Substitutions in an antibody Fv modelled against an archaeal DUF2283 protein

A strand tyrosine, lying near both acidic and aliphatic side chains, marked the site on the target, an archaeal DUF2283 domain-containing protein. All structures and binding effects described here came from computation, not from experiment.

Target sequence: MKIEYDSDVDAAYIYLDESPQARAEKTIELNENIIVDFDKNGKLIGIEILSASKVLRDKSTLSTKAISA

Starting Fv: VH: EVQLVESGGGVVQPGRSLRLSCAASGFTISSYAMHWVRQAPGKGLEWVAVIRGIRGDKYYADSVKGRFTISRDNSKSTLYLQMNNLRAEDTAVYYCARAEKSKGEPGGEVQTYLDYWGQGTLVTVSS VL: QSVLTQPPSVSAAPGQKVTISCSGSSSNYDLDSVSWYQQLPGTAPKLLIYDNNKRPSGIPDRFSGSKSGTSATLGITGLQTGDEADYYCGTSYDTGYALVFGGGTKLTVL

Folding the sequences together gives this model.
Amino acid sequence: MKIEYDSDVDAAYIYLDESPQARAEKTIELNENIIVDFDKNGKLIGIEILSASKVLRDKSTLSTKAISA
Amino acid sequence: EVQLVESGGGVVQPGRSLRLSCAASGFTISSYAMHWVRQAPGKGLEWVAVIRGIRGDKYYADSVKGRFTISRDNSKSTLYLQMNNLRAEDTAVYYCARAEKSKGEPGGEVQTYLDYWGQGTLVTVSS
Amino acid sequence: QSVLTQPPSVSAAPGQKVTISCSGSSSNYDLDSVSWYQQLPGTAPKLLIYDNNKRPSGIPDRFSGSKSGTSATLGITGLQTGDEADYYCGTSYDTGYALVFGGGTKLTVL
């Protein structure tokens, strides 16, 4: 699991599938700030977070890289 | 002020390659999905390609898949379209455009629209 | 696969009203958010209507949009000769980032 944050636009992306073949085939808006991506097989591959510094409780999360299992 | 300026169009022979550029200003290019849309002479608009905002996924119309590659350089605020193996039916004015996200229903699919367009650059593929 | 169907042309006299339709394909395409684009002769398209019925700043209220079922309509009242243009409907599909346009409608003001 990998988190990317773009401070210029205050948007983050959480990669649940880091494979270079991972590709969003269906994209759902949970609300105006949270967008969820699924592959062609219905697997959750990532989450986009807009206005990330306002949506996340702890801004230090935006500088932390998740450790892969 | 948002501005999009295309360049790189010209006359090329079939089978050759051409790269289009779109200089974006007034916004951060990586915060928006960016598109190429083309219009053959006397014809309607045809969507060509998109590169998504922060994730950077790319999607193509079937007519160009495998031949065209959309890309961007965020540090130069520039969108590109690499067009390989050009055919006569690729003759068109190519527009660069920025997408905005529609205000949707919670739990619904994402929907977008093109809020700013460039002036276009003409590509002519002829022998 | 998606096809948006528009009449190829419409015409009306100055000062009159015209409507331009946009119909989704029968392949279960969801027409939830329709945008309309105006292309004046020799110019780039510009956004005219978004989210079915909303106008960007600078678009006069004589331009209106509506949606009913799988069909959308652009309405133009008080026609002016400067309204002669091609009009395109559009919607997103697939992941919501891919787009499709209608074939366009040429408006003639006689």

Binder residues are labelled HC (heavy chain) or LC (light chain), and unlabelled residues belong to the target. Numbering is sequential along each chain and follows no antibody scheme.

Step 1 introduced HC Arg55→Leu in CDR-H2, and the variant was probably a weaker binder than the starting design. The arginine had lain against target Tyr13 and hydrogen-bonded to it. Leucine cannot form that bond, a possible cause, although the variant could not be placed reliably on the target.

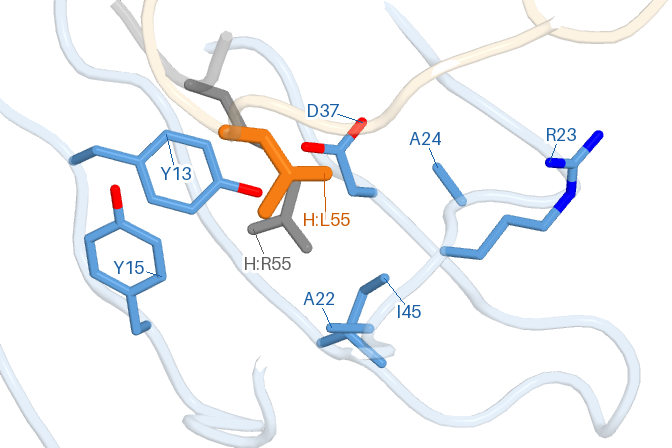
HC Arg55→Leu near target Tyr13 and Ile45, with the old side chain in gray, the new one in orange and target residues in blue. The close-ups each come from a single predicted structure, whose polar contacts are dashed; some don't hold up in repeat predictions, and the text doesn't count them.

In step 2, when HC Ser31→Thr was introduced into CDR-H1, predicted binding declined. The serine had rested against Val9 in a target loop. The variant's binding mode was uncertain, so crowding by the added methyl group remained a conjecture.

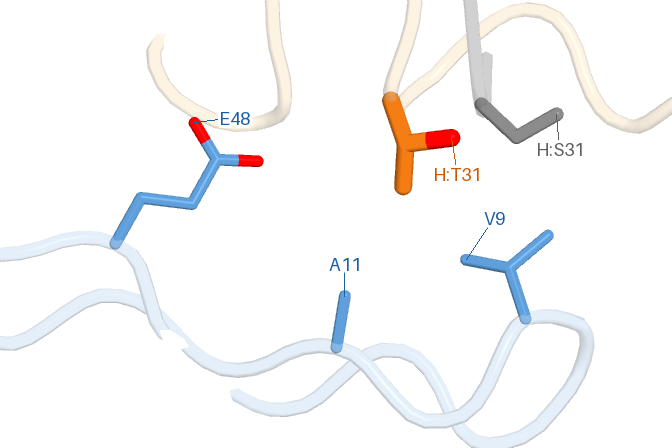
HC Ser31→Thr with target Val9, Ala11 and Glu48.

In step 3, LC Thr95→Tyr in CDR-L3 was predicted to enhance affinity. Threonine had contacted only target Glu25, whereas tyrosine spread across Ala24, Glu25 and Thr27. The broader packing of the ring probably outweighed the loss of a hydrogen bond between HC Ser30 and target Asp6. The substitution was carried forward.

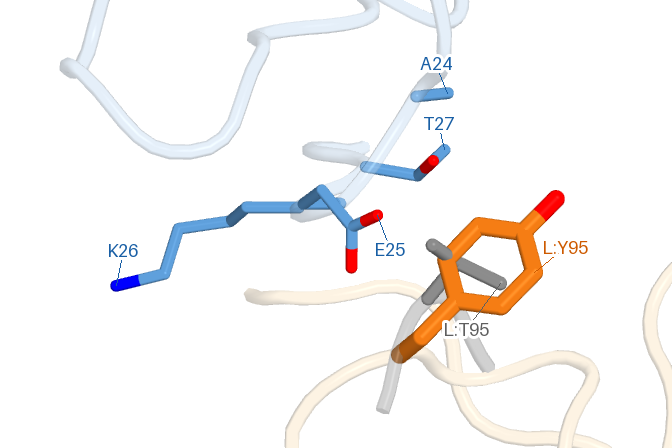
LC Thr95→Tyr with target Ala24, Glu25, Lys26 and Thr27.

Carrying HC Gly107→Ala in CDR-H3, the modelled complex of step 4 appeared less stable than the best design so far. Alanine kept the main-chain hydrogen bond to target Glu29 and added one to Leu30, while LC Tyr97 gained contact with Lys26 and Thr27. These gains did not explain the decline; the loop may need the backbone freedom of glycine.

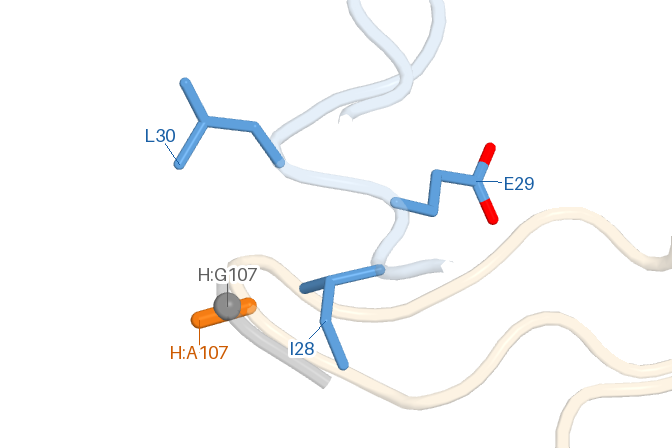
HC Gly107→Ala with target Ile28, Glu29 and Leu30.

In step 5, the computed affinity of the HC Glu109→Tyr variant declined relative to the best design so far. This CDR-H3 glutamate had lain against target Lys26, where an acidic side chain plausibly suits better than a bulky, neutral ring. No dependable model of the variant complex emerged to test that idea.

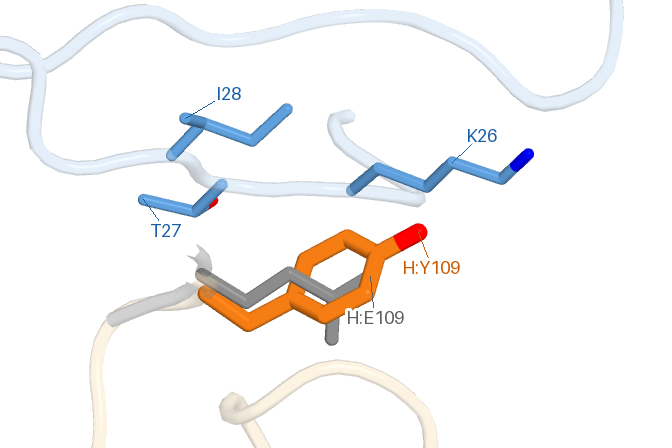
HC Glu109→Tyr with target Lys26, Thr27 and Ile28.

In step 6, the HC Ser102→Asn variant was probably a far weaker binder than the best design so far. The serine, in CDR-H3, had only grazed target Glu29, and the variant's placement was unresolved. So slight a contact could not explain the loss, which may reflect a disturbed loop shape.

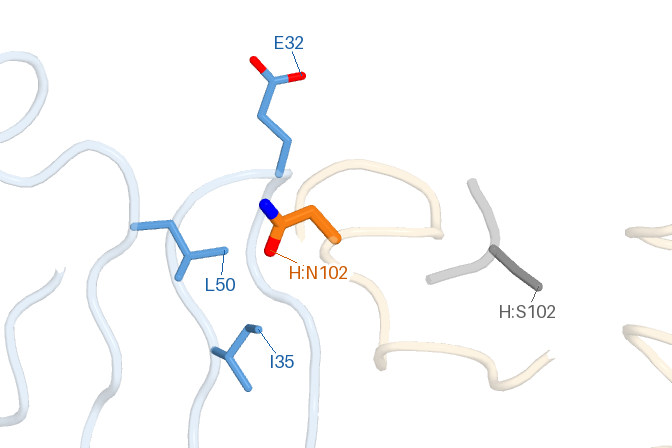
HC Ser102→Asn, laid onto the earlier design's pose, with target Glu32, Ile35 and Leu50.

When HC Val110→Thr was introduced into CDR-H3 in step 7, predicted binding fell. Threonine preserved the main-chain hydrogen bond and packing with target Thr27 but lost valine's contact with Glu29, and new contacts to Thr27 from HC Arg52 and LC Tyr97 did not compensate. The residues are similar in shape, suggesting that valine's nonpolar surface mattered.

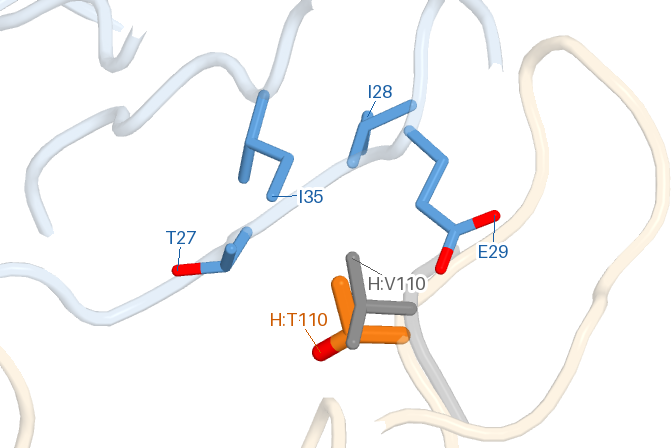
HC Val110→Thr with target Thr27, Ile28, Glu29 and Ile35.

In step 8, HC Pro106→Val in CDR-H3 was predicted to reduce affinity. Both residues merely brushed target Glu29 and Leu30, and LC Tyr97 gained contact with Lys26 and Thr27, so the contacts offered no explanation. Proline may restrain the loop beside its main-chain pairing with the target.

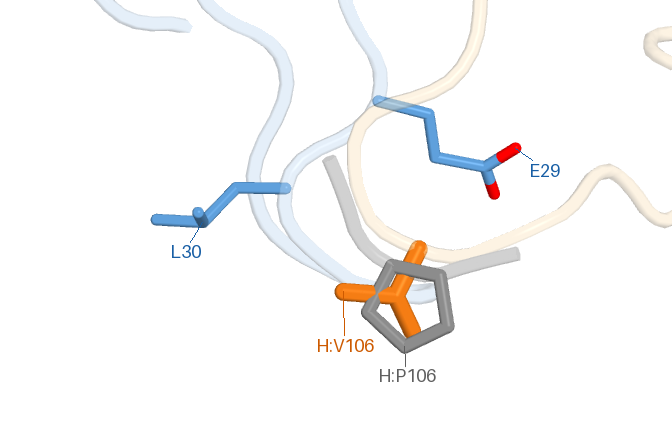
HC Pro106→Val with target Glu29 and Leu30.

With HC Ile54→Lys in CDR-H2, the modelled complex of step 9 appeared far less stable than the best design so far. Isoleucine had nestled against target Asp6, Ala11 and Tyr13, and the variant found no well-defined position. Despite the nearby acid, this spot probably needs a compact hydrophobic group, and a lysine charge would be costly to bury.

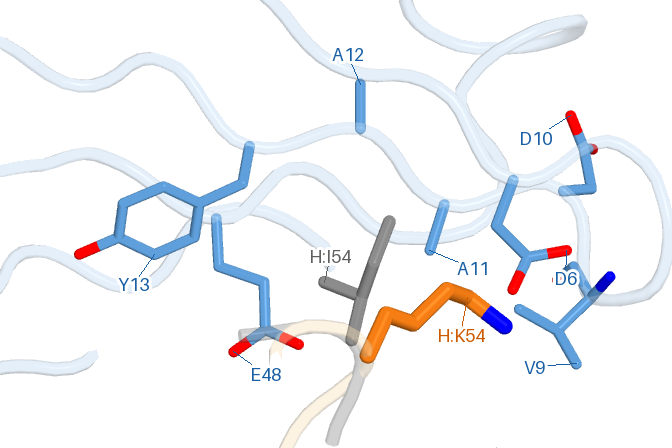
HC Ile54→Lys, laid onto the earlier design's pose, with target Asp6, Ala11, Tyr13 and Glu48.

In step 10, the computed affinity of the LC Tyr97→Phe variant dropped below that of the best design so far. The CDR-L3 tyrosine had made marginal contact with target Thr27 and Ile35, whereas phenylalanine lay along Ala24, Glu25 and Lys26. The hydroxyl may help orient the ring toward Thr27.

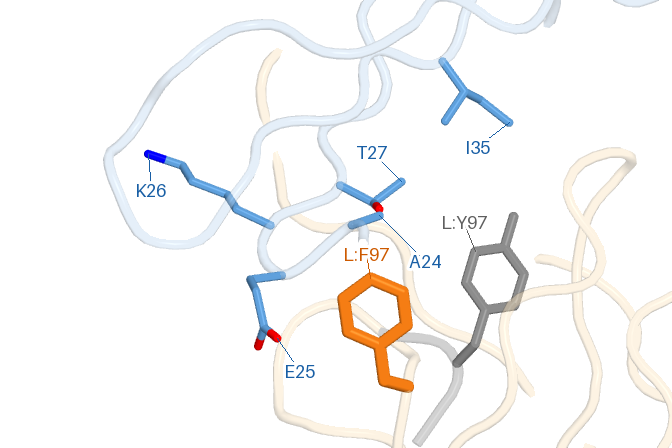
LC Tyr97→Phe with target Ala24 through Thr27 and Ile35.

In step 11, the HC Gly108→Thr variant was probably a stronger binder than the best design so far. This CDR-H3 position kept its main-chain hydrogen bond to target Glu29 and added no contact of its own. Elsewhere, HC Arg52 and LC Tyr95 formed hydrogen bonds to Thr27, and LC Tyr97 settled against it. A β-branched residue may steady the extended backbone that pairs with the target strand. The substitution was retained.

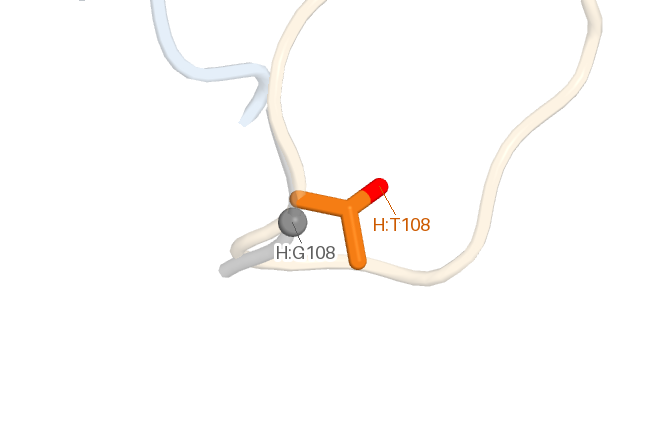
HC Gly108→Thr, with no target residue close enough to be drawn.

When HC Gly56→Pro was introduced into CDR-H2 in step 12, predicted binding improved. Glycine had made no consistent target contact and proline only skimmed Tyr15, but neighbouring HC Asp57 came to rest against Arg23. Proline probably acted by stiffening the loop in a suitable shape. This variant became the best design so far.

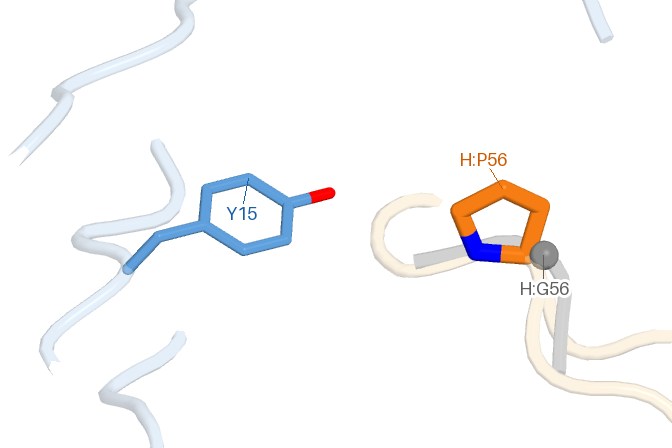
HC Gly56→Pro with target Tyr15.

In step 13, LC Tyr97→Leu was predicted to reduce affinity sharply. Leucine contacted target Glu25 instead of Thr27. LC Tyr95 lost its packing with Ala24 and Glu25 and HC Arg52 its hydrogen bond to Thr27, although HC Ser31 moved against Val9. Like phenylalanine, leucine shifted toward Glu25, suggesting that the whole tyrosine side chain helps organize this region.

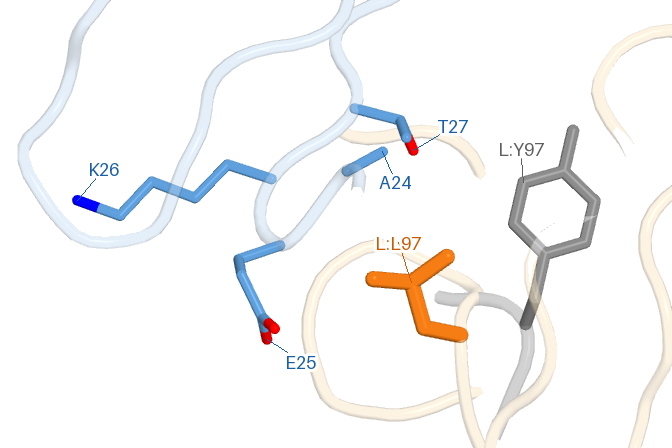
LC Tyr97→Leu with target Ala24, Glu25, Lys26 and Thr27.

Carrying HC Val110→Phe, the modelled complex of step 14 appeared much less stable than the best design so far. Valine had fitted against target Thr27 and Glu29 while pairing with the Thr27 backbone; the variant gave no trustworthy binding geometry. Taken with the threonine result, this suggested a space suited to a side chain both small and nonpolar.

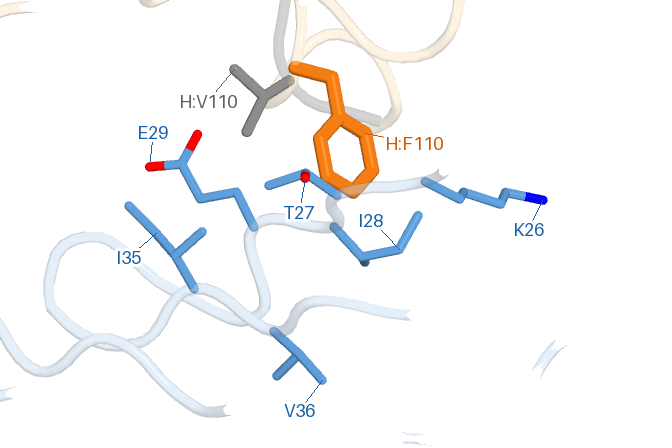
HC Val110→Phe, laid onto the earlier design's pose, with target Thr27, Glu29 and Ile35.

In step 15, the computed affinity of the HC Ser31→Asn variant fell far below that of the best design so far. Asparagine lay more closely against target Val9 than serine had, so lost contact was not the explanation. As threonine had also fared poorly, the position may tolerate little added bulk.

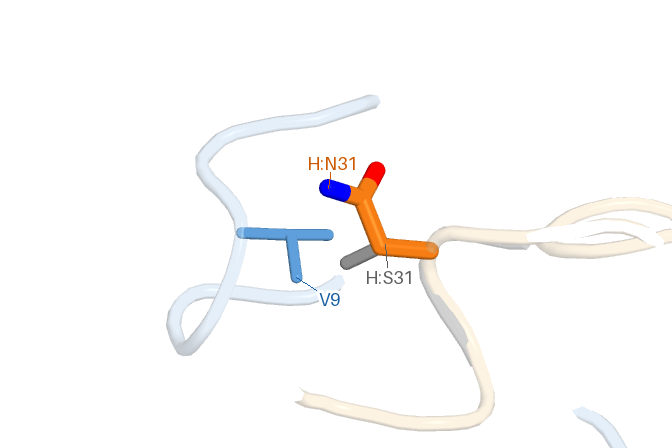
HC Ser31→Asn with target Val9.

In step 16, the HC Thr28→Val variant probably bound about as well as the best design so far. Both side chains rested on target Val9 from CDR-H1, and HC Ser31 also closed against it in the variant. Shape seemed to matter more than the hydroxyl, and threonine was kept.

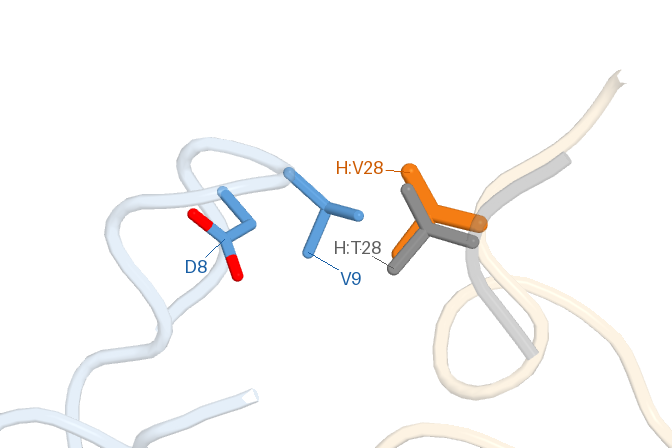
HC Thr28→Val with target Asp8 and Val9.

When HC Lys58→Gly was introduced into CDR-H2 in step 17, predicted binding weakened. Lysine had scarcely reached target Arg23, while glycine hydrogen-bonded to it through the main chain and HC Ile54 gained contact with Ala12. However, HC Arg52 lost its bond to Thr27, HC Arg55 its packing with Ile45, and HC Asp57 its packing with Arg23. Glycine may have loosened the loop.

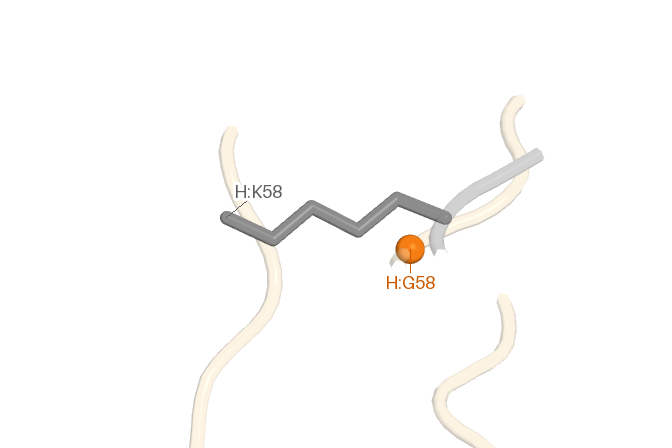
HC Lys58→Gly, with no target residue close enough to be drawn.

In step 18, HC Arg55→Asn was predicted to lower affinity greatly. Asparagine retained the packing and hydrogen bond with target Tyr13 and added a bond to Asp37, but reached neither Ile45 nor the Ala22 backbone. HC Asp57 also lost its packing with Arg23, while HC Ser31 gained contact with Val9. Since leucine had also fared poorly, arginine's length and guanidinium group probably mattered beyond the Tyr13 bond.

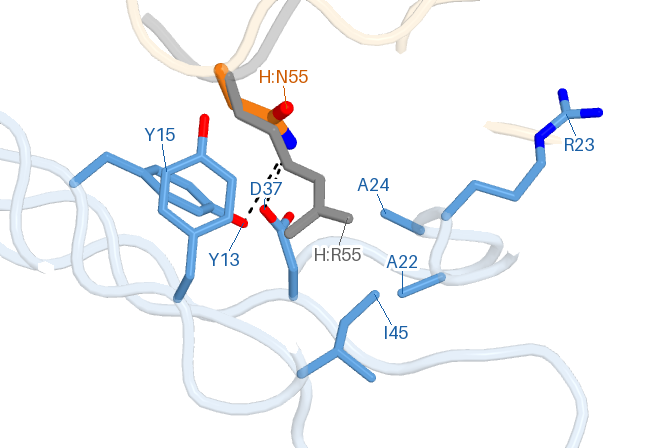
HC Arg55→Asn with target Tyr13, Ala22, Asp37 and Ile45.

The best design overall combined LC Thr95→Tyr, HC Gly108→Thr and HC Gly56→Pro. Its interface was modelled with confidence, and it was predicted to bind far better than the starting Fv.

Final Fv: VH: EVQLVESGGGVVQPGRSLRLSCAASGFTISSYAMHWVRQAPGKGLEWVAVIRGIRPDKYYADSVKGRFTISRDNSKSTLYLQMNNLRAEDTAVYYCARAEKSKGEPGTEVQTYLDYWGQGTLVTVSS VL: QSVLTQPPSVSAAPGQKVTISCSGSSSNYDLDSVSWYQQLPGTAPKLLIYDNNKRPSGIPDRFSGSKSGTSATLGITGLQTGDEADYYCGTSYDYGYALVFGGGTKLTVL

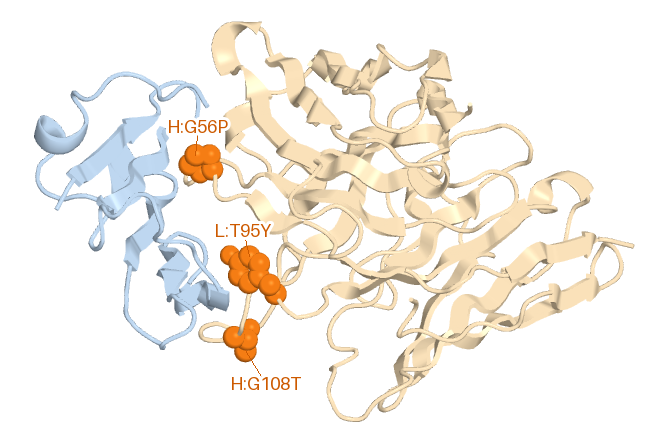
The whole final complex, with the target in pale blue, the binder in pale orange and side chains that differ from the start as orange spheres.

The predictions favored a binder that pairs its main chain with target Thr27 and Glu29, using glycine at HC 107, threonine at HC 108 and a small, nonpolar valine at HC 110. They favored glutamate at HC 109 beside Lys26, and tyrosines at LC 95 and LC 97 to cover Ala24 through Thr27. Around target Ala11 and Tyr13, they favored hydrophobic isoleucine at HC 54, far-reaching arginine at HC 55 and rigid proline at HC 56. HC Arg52 formed salt bridges with Asp37 and Glu48, and HC Tyr59 engaged Arg23 and Ala24, but neither was varied. Beside target Val9, HC 28 accepted threonine or valine.

The predictions disfavored larger residues at HC 31, HC 102 and HC 107, lysine at HC 54, shorter side chains at HC 55, aromatic rings at HC 109 and HC 110, and a hydroxyl at HC 110. They also argued against replacing HC Lys58, HC Pro106 or LC Tyr97, where even variants that gained contacts were expected to bind less well.